# Nanobody design against L-dopachrome isomerase

The target was L-dopachrome isomerase from *Leptotrombidium deliense*.

Target sequence: MPALEVITNVPKDKIPADLARNLADTVSKLFGRPAAYVCVTIRPDTIISWGGKDAPAALVHISSIGLIDRERNKKASTTLFPLFHKNLGVTADRLFILFHEFTADNWGFKDSDKVNFG

Starting nanobody (both chains are numbered sequentially): QVQLQESGGGLVQAGDSLRLSCAASGRIPRIFYMGWFRQAPGKEREFVAASGDYTKYADSVKGRFTISRNNAKNTVYLQMNSLKPEDTAVYYCVAEVEVYDEETGIKSAYHYWGQGTQVTVSS

Co-folded model of the target and the binder:
Amino acid sequence: MPALEVITNVPKDKIPADLARNLADTVSKLFGRPAAYVCVTIRPDTIISWGGKDAPAALVHISSIGLIDRERNKKASTTLFPLFHKNLGVTADRLFILFHEFTADNWGFKDSDKVNFG
Amino acid sequence: QVQLQESGGGLVQAGDSLRLSCAASGRIPRIFYMGWFRQAPGKEREFVAASGDYTKYADSVKGRFTISRNNAKNTVYLQMNSLKPEDTAVYYCVAEVEVYDEETGIKSAYHYWGQGTQVTVSS
């Protein structure tokens, strides 16, 4: 079960209308989970201080039940950094991606069949 | 709707090998994970192995069991080596799929289960 939160100073009217859906599909491929299990939020118009510059910036959180490690995080970053540059104008030096690993016990989720592949 | 059929179960002696197969049929949407759970009498159902973009094993079977998948046939295999009496259980195949409802635009995730195949390991 991955979750993606995008916090950015980019104005709402400059956020592509399909970005949240495209991010969910991208995260689905990165984690090998149905897109139906991916939650994406985008928080535009946020005040960000970064190096004193008034330029596009973003802070991104990825949370997952497992599947967080050095090699997987590198793959996710390689995939996502160009996507944020293209869609938000955020250059690589103004983007952080923070990875948060959870156990299934620390992730509230309806488990109707006791099947949890993470 | 996906239908799963297990095969390859049976009665064997400790130290023997068995190979389970599970084939998916019907109208098959994209399958993400296919895997195996098992249930011994009087115990809860437990995870054994799953094959998708990543491969996962329960600690109790690591090094003895190998899962593999033929995507062209929508079939998953479980090679069970060095079988122990504690591996005795009904083995169930599971498939994780996503279905897109064109009328509502909603994506849903479902798990389909096979009927199970008995594996019995005698000492």

Nothing was measured: all structures and effects on binding are a model's predictions.

## Around target R33, L67 and F117

Trial 1 made the mutations E96→W and H111→W in the binder's CDR3, and the pair was computed to be strongly unfavorable. E96 had formed a salt bridge with target R33 and rested against P34 and F117, while H111 had touched target V115 and F117. The variant could not be placed reliably. Lost charge pairing and crowding by the large indole rings are both plausible causes.

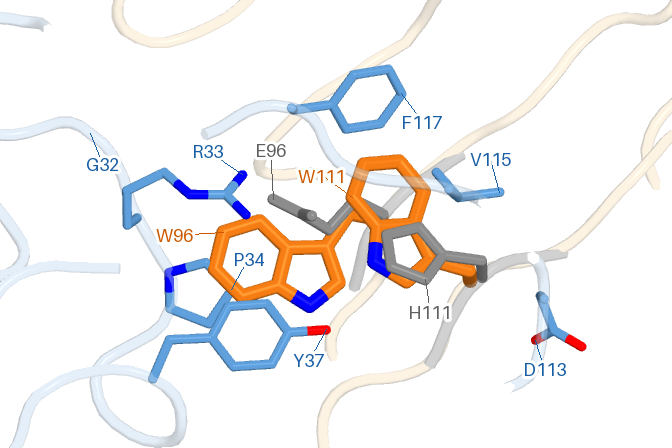
E96→W and H111→W near target R33, V115 and F117, with the variant laid onto the earlier pose (old side chains gray, new ones orange, target residues blue). Dashes in these pictures mark polar contacts in a single prediction; the discussion ignores those that don't recur across predictions.

In trial 2, F32→Y in CDR1 and Y54→R in CDR2 were together computed to be about neutral, so the starting design was kept. Binder Y32 retained the phenylalanine's packing on target R33 and P34 and also reached G32. Binder R54 still lay against target L67, but lacked the tyrosine's contact with R72 and its hydrogen bond to the L30 backbone. Either these differences mattered little or they offset each other.

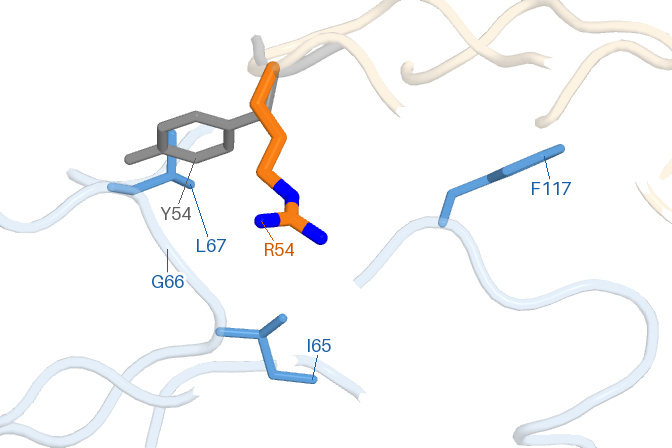
Y54→R near target L67, with the old binder laid onto the new pose.

Trial 3 combined Y54→T with E96→D, which was computed to be very unfavorable. No dependable pose emerged. Aspartate keeps the negative charge but is one carbon shorter than glutamate, so it may have fallen short of target R33. The small threonine may equally have left target L67 uncovered.

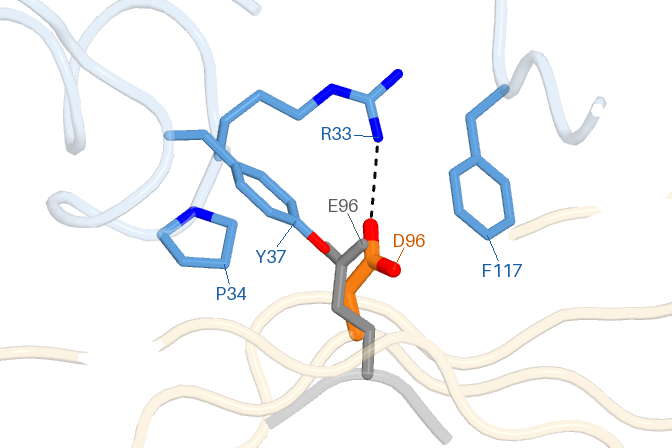
E96→D beside target R33, P34, Y37 and F117.

## The target's R21 helix and G32 loop

Trial 4 introduced Y100→E and K107→R in CDR3. Computed to be strongly favorable, this variant became the best design so far. Binder Y100 had made no consistent contact, whereas E100 formed a salt bridge with target R21. R107 kept the lysine's salt bridge to target D25 and added packing on R21 and A35. Elsewhere, binder G105 gained a backbone hydrogen bond to target R21, and binder F32 reached target G32.

This helix presents a positive and a negative side chain close together, and the binder now offered a partner for each. The nearness of binder R107 to the like-charged target R21 was tolerated, perhaps because E100 offset it. Neither mutation was tested alone, so the credit is shared.

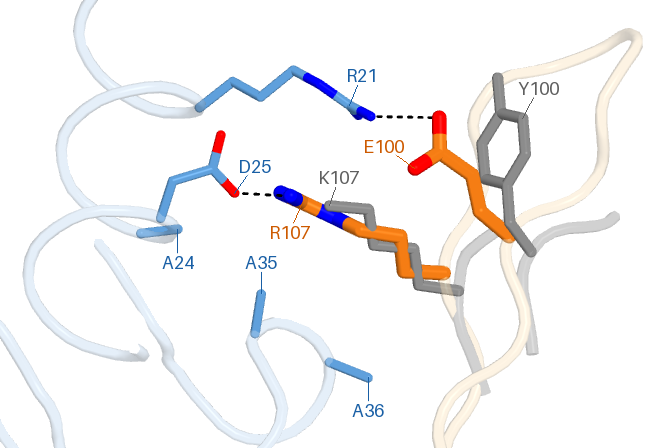
Y100→E and K107→R facing target R21, D25 and A35.

For trial 5, F32→V in CDR1 and D53→N in CDR2 were computed to be unfavorable and were dropped. Binder V32 still touched target R33 and P34 but no longer G32. N53 sat on target G32 as the aspartate had, and binder R107 shifted its packing from target A35 to A36. Valine probably covered this loop less well than an aromatic ring, though the effect of N53 could not be separated out.

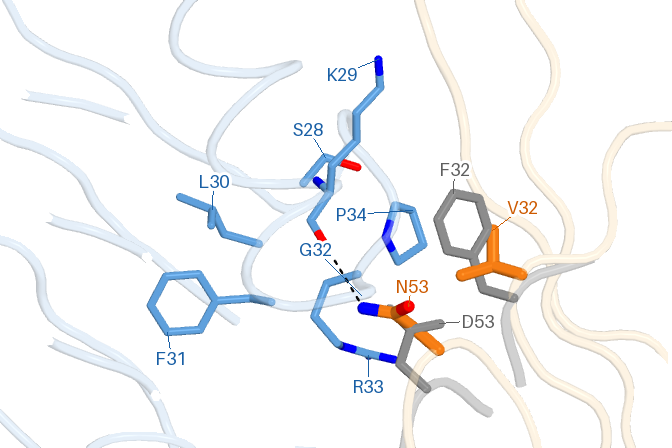
F32→V and D53→N along the target stretch from S28 to P34.

Trial 6 paired R107→K with A109→I in CDR3, a combination computed to be markedly unfavorable. Where R107 had held a salt bridge to target D25, K107 only grazed D25, A35 and A36. I109 added target A36 to the alanine's contacts with P34 and Y37. However, binder E100 lost its salt bridge to target R21, and binder E96 and E98 lost packing on target P34 and A35, respectively. Lysine had reached D25 in the starting design, so the bulkier isoleucine may have helped push the loop out of position.

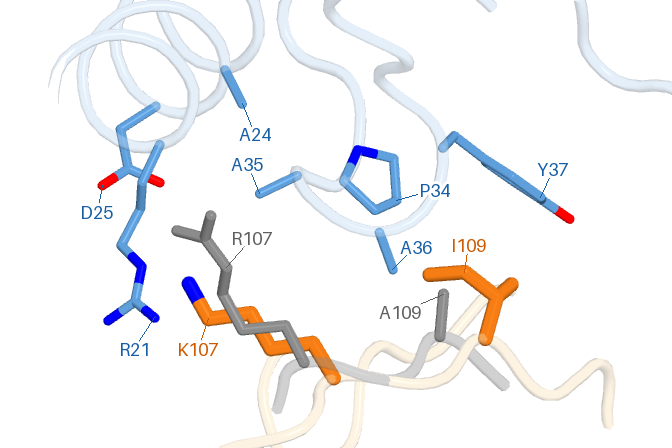
R107→K and A109→I near target R21, D25 and P34 to Y37.

The CDR3 mutations of trial 7, E100→K and G105→Y, were computed to be unfavorable. Neither new residue held a lasting contact, so both the salt bridge and the backbone hydrogen bond to target R21 disappeared. Lysine would be expected to repel that arginine, and tyrosine may have restricted a backbone shape that glycine allowed. Binder I106 picked up target A35 and A36, and binder D53 traded its packing on target G32 for a backbone hydrogen bond to R72. Meanwhile, binder E96 and E98 both came away from target P34.

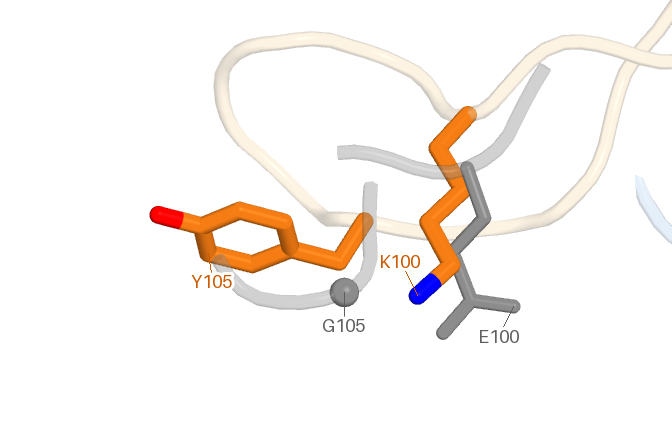
E100→K and G105→Y, with the old binder laid onto the new pose and no target residue close enough to draw.

## Target R33 and the C-terminal loop

Trial 8 applied F32→V and E96→G to the best design so far, still that of trial 4, and was computed to be highly unfavorable. The complex had no convincing arrangement. Glycine removed the side chain that had paired with target R33 and touched P34, Y37 and F117. Since V32 had allowed a pose in trial 5, suspicion falls mainly on G96.

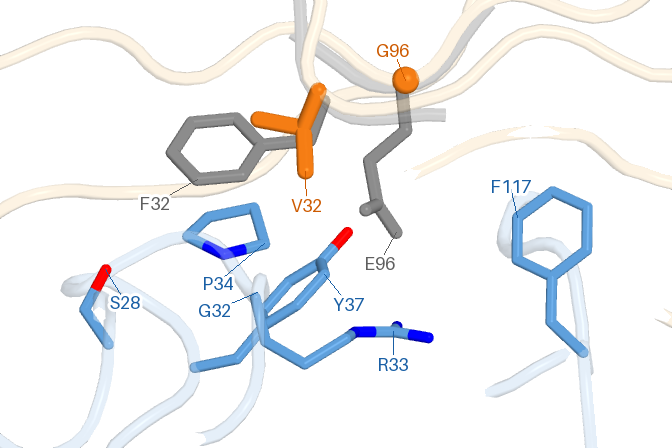
F32→V and E96→G near target R33, P34 and F117, with the variant laid onto the earlier pose.

In trial 9, D53→Y in CDR2 with H111→Y in CDR3 was also computed to be strongly unfavorable. Binder D53 had rested on target G32, and H111 on target V115. The variant's placement was too uncertain to read contacts from. A large ring at binder position 53 may not have fitted so close to the target's backbone.

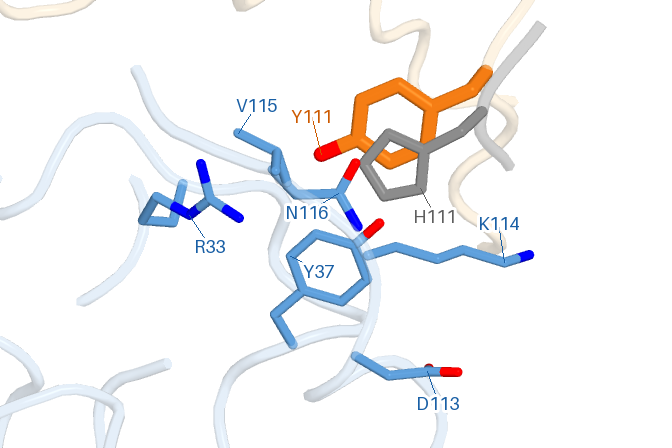
H111→Y near target Y37, K114 and V115.

Trial 10 tested Y33→G in CDR1 alongside H111→Y and was computed to be unfavorable by a wide margin. Binder Y111 made more extensive contacts than the histidine, packing on target K114, V115 and F117 and hydrogen bonding to Y37 and the V115 backbone. But binder Y33 had lain against target R33 and F117, and G33 merely brushed F117. Binder F47 and K56 lost their contacts with F117 too. Removing the ring at binder position 33 probably loosened the enclosure around that phenylalanine. That Y111 could be accommodated here also pointed toward Y53 as the difficulty in trial 9.

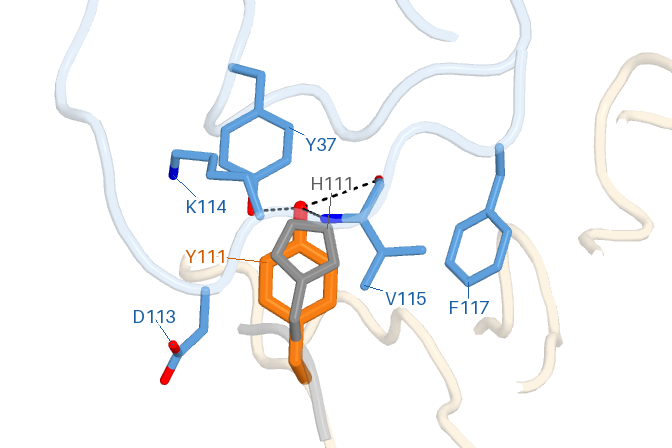
H111→Y among target Y37, K114, V115 and F117.

## The faces met by CDR2 and CDR1

Trial 11 changed two CDR2 neighbors, D53→N and Y54→M. The result was computed to be favorable and became the best design so far, retaining E100 and R107. Binder N53 stayed on target G32 and added a hydrogen bond to the backbone of target F31. Unlike aspartate, asparagine can donate a hydrogen bond from its side chain, which suits an exposed stretch of backbone. M54 kept the contact with target L67, offering a flexible nonpolar side chain to a nonpolar partner. Binder F47 no longer touched target F117. N53 had not made its new bond in trial 5, so its contribution may have depended on its neighbors.

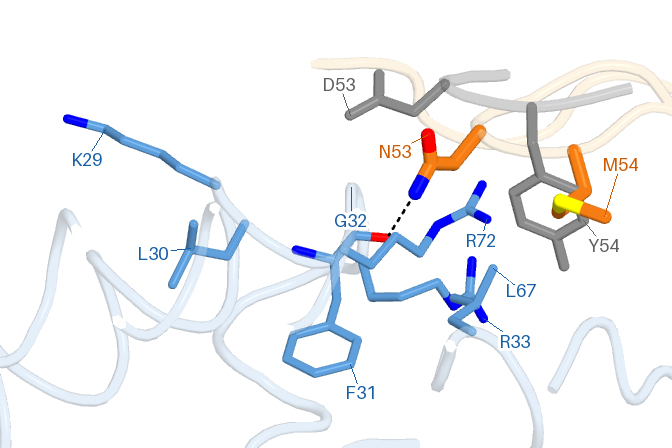
D53→N and Y54→M near target F31, G32 and L67.

In trial 12, the CDR1 mutations P29→L and Y33→G were computed to be very unfavorable. The model found no trustworthy pose. Binder P29 had made no regular contact, although proline may have helped shape the loop. As in trial 10, the tyrosine that covered target R33 and F117 was gone, which made it the likelier cause.

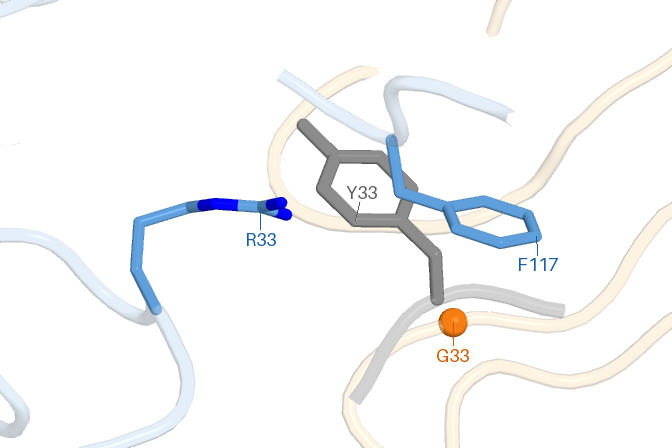
Y33→G beside target R33 and F117.

## The target surface from R21 to Y37

Trial 13 put E98→W and R107→M into CDR3, with an effect computed to be strongly unfavorable. E98 had packed on target P34 and A35 and hydrogen bonded to the backbone of A35 and A36, while R107 had paired with target D25. The variant adopted a different pose. W98 lay on target R33 and P34, and M107 lay along G32 to P34 with a backbone-to-backbone hydrogen bond to A35. The new packing apparently did not replace the polar contacts that had positioned CDR3.

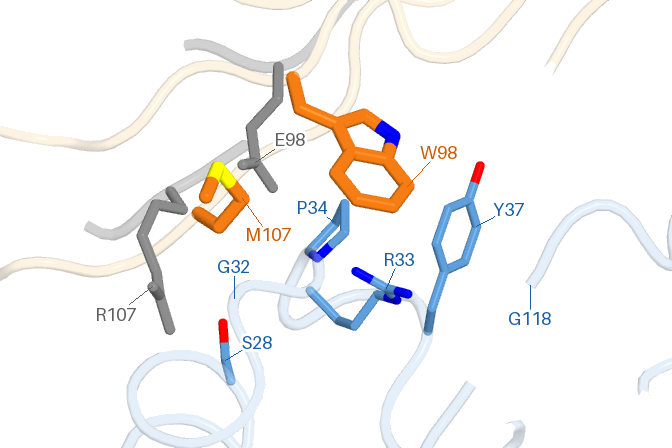
E98→W and R107→M near target G32, R33 and P34, with the old binder laid onto the new pose.

When trial 14 combined F32→Y with E96→I, the change was computed to be heavily unfavorable. Binder Y32 kept its packing and gained hydrogen bonds to target S28 and the backbone of S28 and R33. I96 touched only target F117, giving up the R33 salt bridge and the P34 contact, and binder N53 lost its bond to target F31. Y32 had been part of a neutral pair in trial 2, so the loss of the glutamate is the more probable explanation.

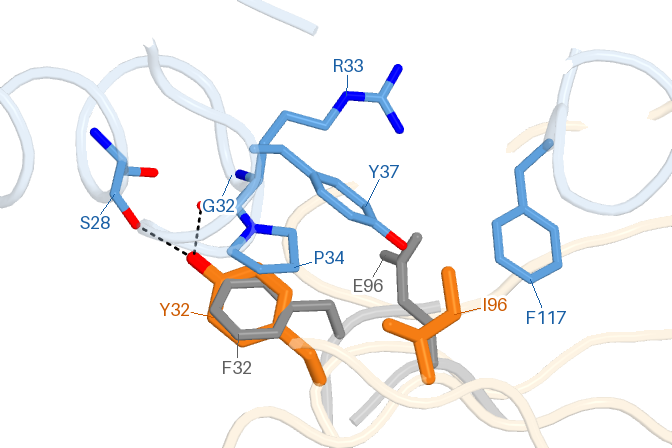
F32→Y and E96→I around target S28, R33, P34 and F117.

Trial 15 made Y33→R in CDR1 and A109→G in CDR3, and the outcome was computed to be unfavorable. The binder's new arginine still packed on target R33 and F117, but brought its positive charge close to that of the target arginine. G109 only skimmed target A36 and Y37, where alanine had packed on P34 and Y37. Around target F117, binder F47 and V94 gained contact while K56 and E96 lost it, and E96 gained contact with target Y37. Charge repulsion and the missing methyl group could each have contributed.

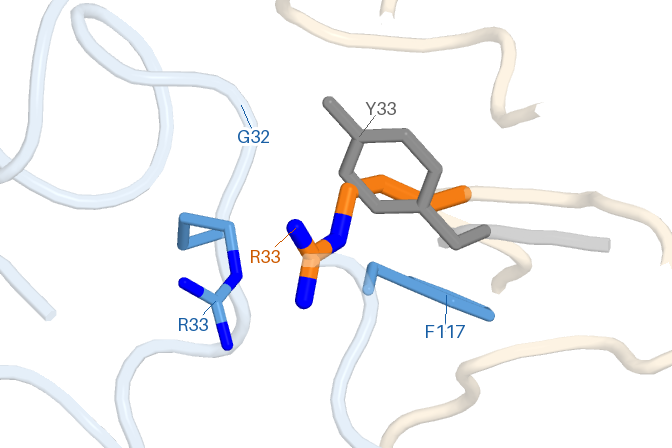
Y33→R near target G32, R33 and F117.

The mutations in trial 16, Y33→P and R107→I, were computed to be strongly unfavorable. No reliable pose was obtained. Proline removed the aromatic ring beside target R33 and F117 and may have distorted CDR1, while isoleucine could not form a salt bridge with target D25.

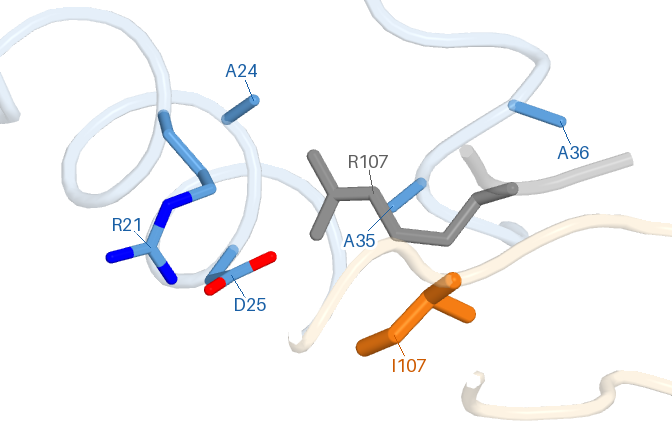
R107→I facing target R21, D25 and A35.

## The final design

The best design overall came from trial 11 and carried D53→N, Y54→M, Y100→E and K107→R. Relative to the start, it was computed to be strongly favorable, and its interface was predicted with confidence.

Final sequence: QVQLQESGGGLVQAGDSLRLSCAASGRIPRIFYMGWFRQAPGKEREFVAASGNMTKYADSVKGRFTISRNNAKNTVYLQMNSLKPEDTAVYYCVAEVEVEDEETGIRSAYHYWGQGTQVTVSS

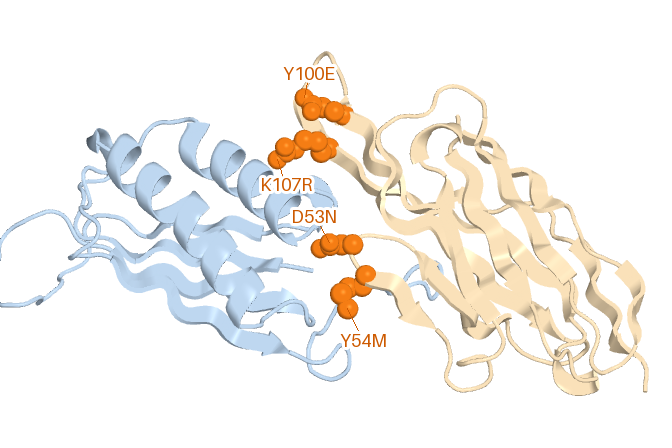
The final complex, with the target pale blue, the binder pale orange and the side chains that differ from the start as orange spheres.

## What the predictions favor

Every trial changed a pair of residues, so preferences at single positions are inferences. The predictions favor a binder that grips target R33, P34 and F117 with E96 and aromatic rings at positions 32 and 33. Every variant that replaced E96, even with aspartate, was strongly unfavorable, and every one that replaced Y33 lost ground. Binder E98 bonds to the backbone of target A35 and A36, and the small A109 fits against target P34 and Y37.

The target's R21 and D25 are best met by complementary charges, binder E100 and R107, with G105 bonding to R21 through its backbone. In CDR2, the predictions favor N53 against the backbone of target F31 and G32, together with M54 on target L67.

The target's C-terminal loop also draws on the binder's framework. Binder F37, A50, H111 and W113 pack around target V115 and F117, binder K56 bonds to the F117 backbone, and binder E44 pairs with target K114.

The predictions argue against positive charge at binder positions 33 and 100, nonpolar replacements at 96, 98 and 107, added bulk at 53 or 109, and stripping the rings from 32 or 33. Extra contacts at one site did not rescue variants that gave up E96 or Y33.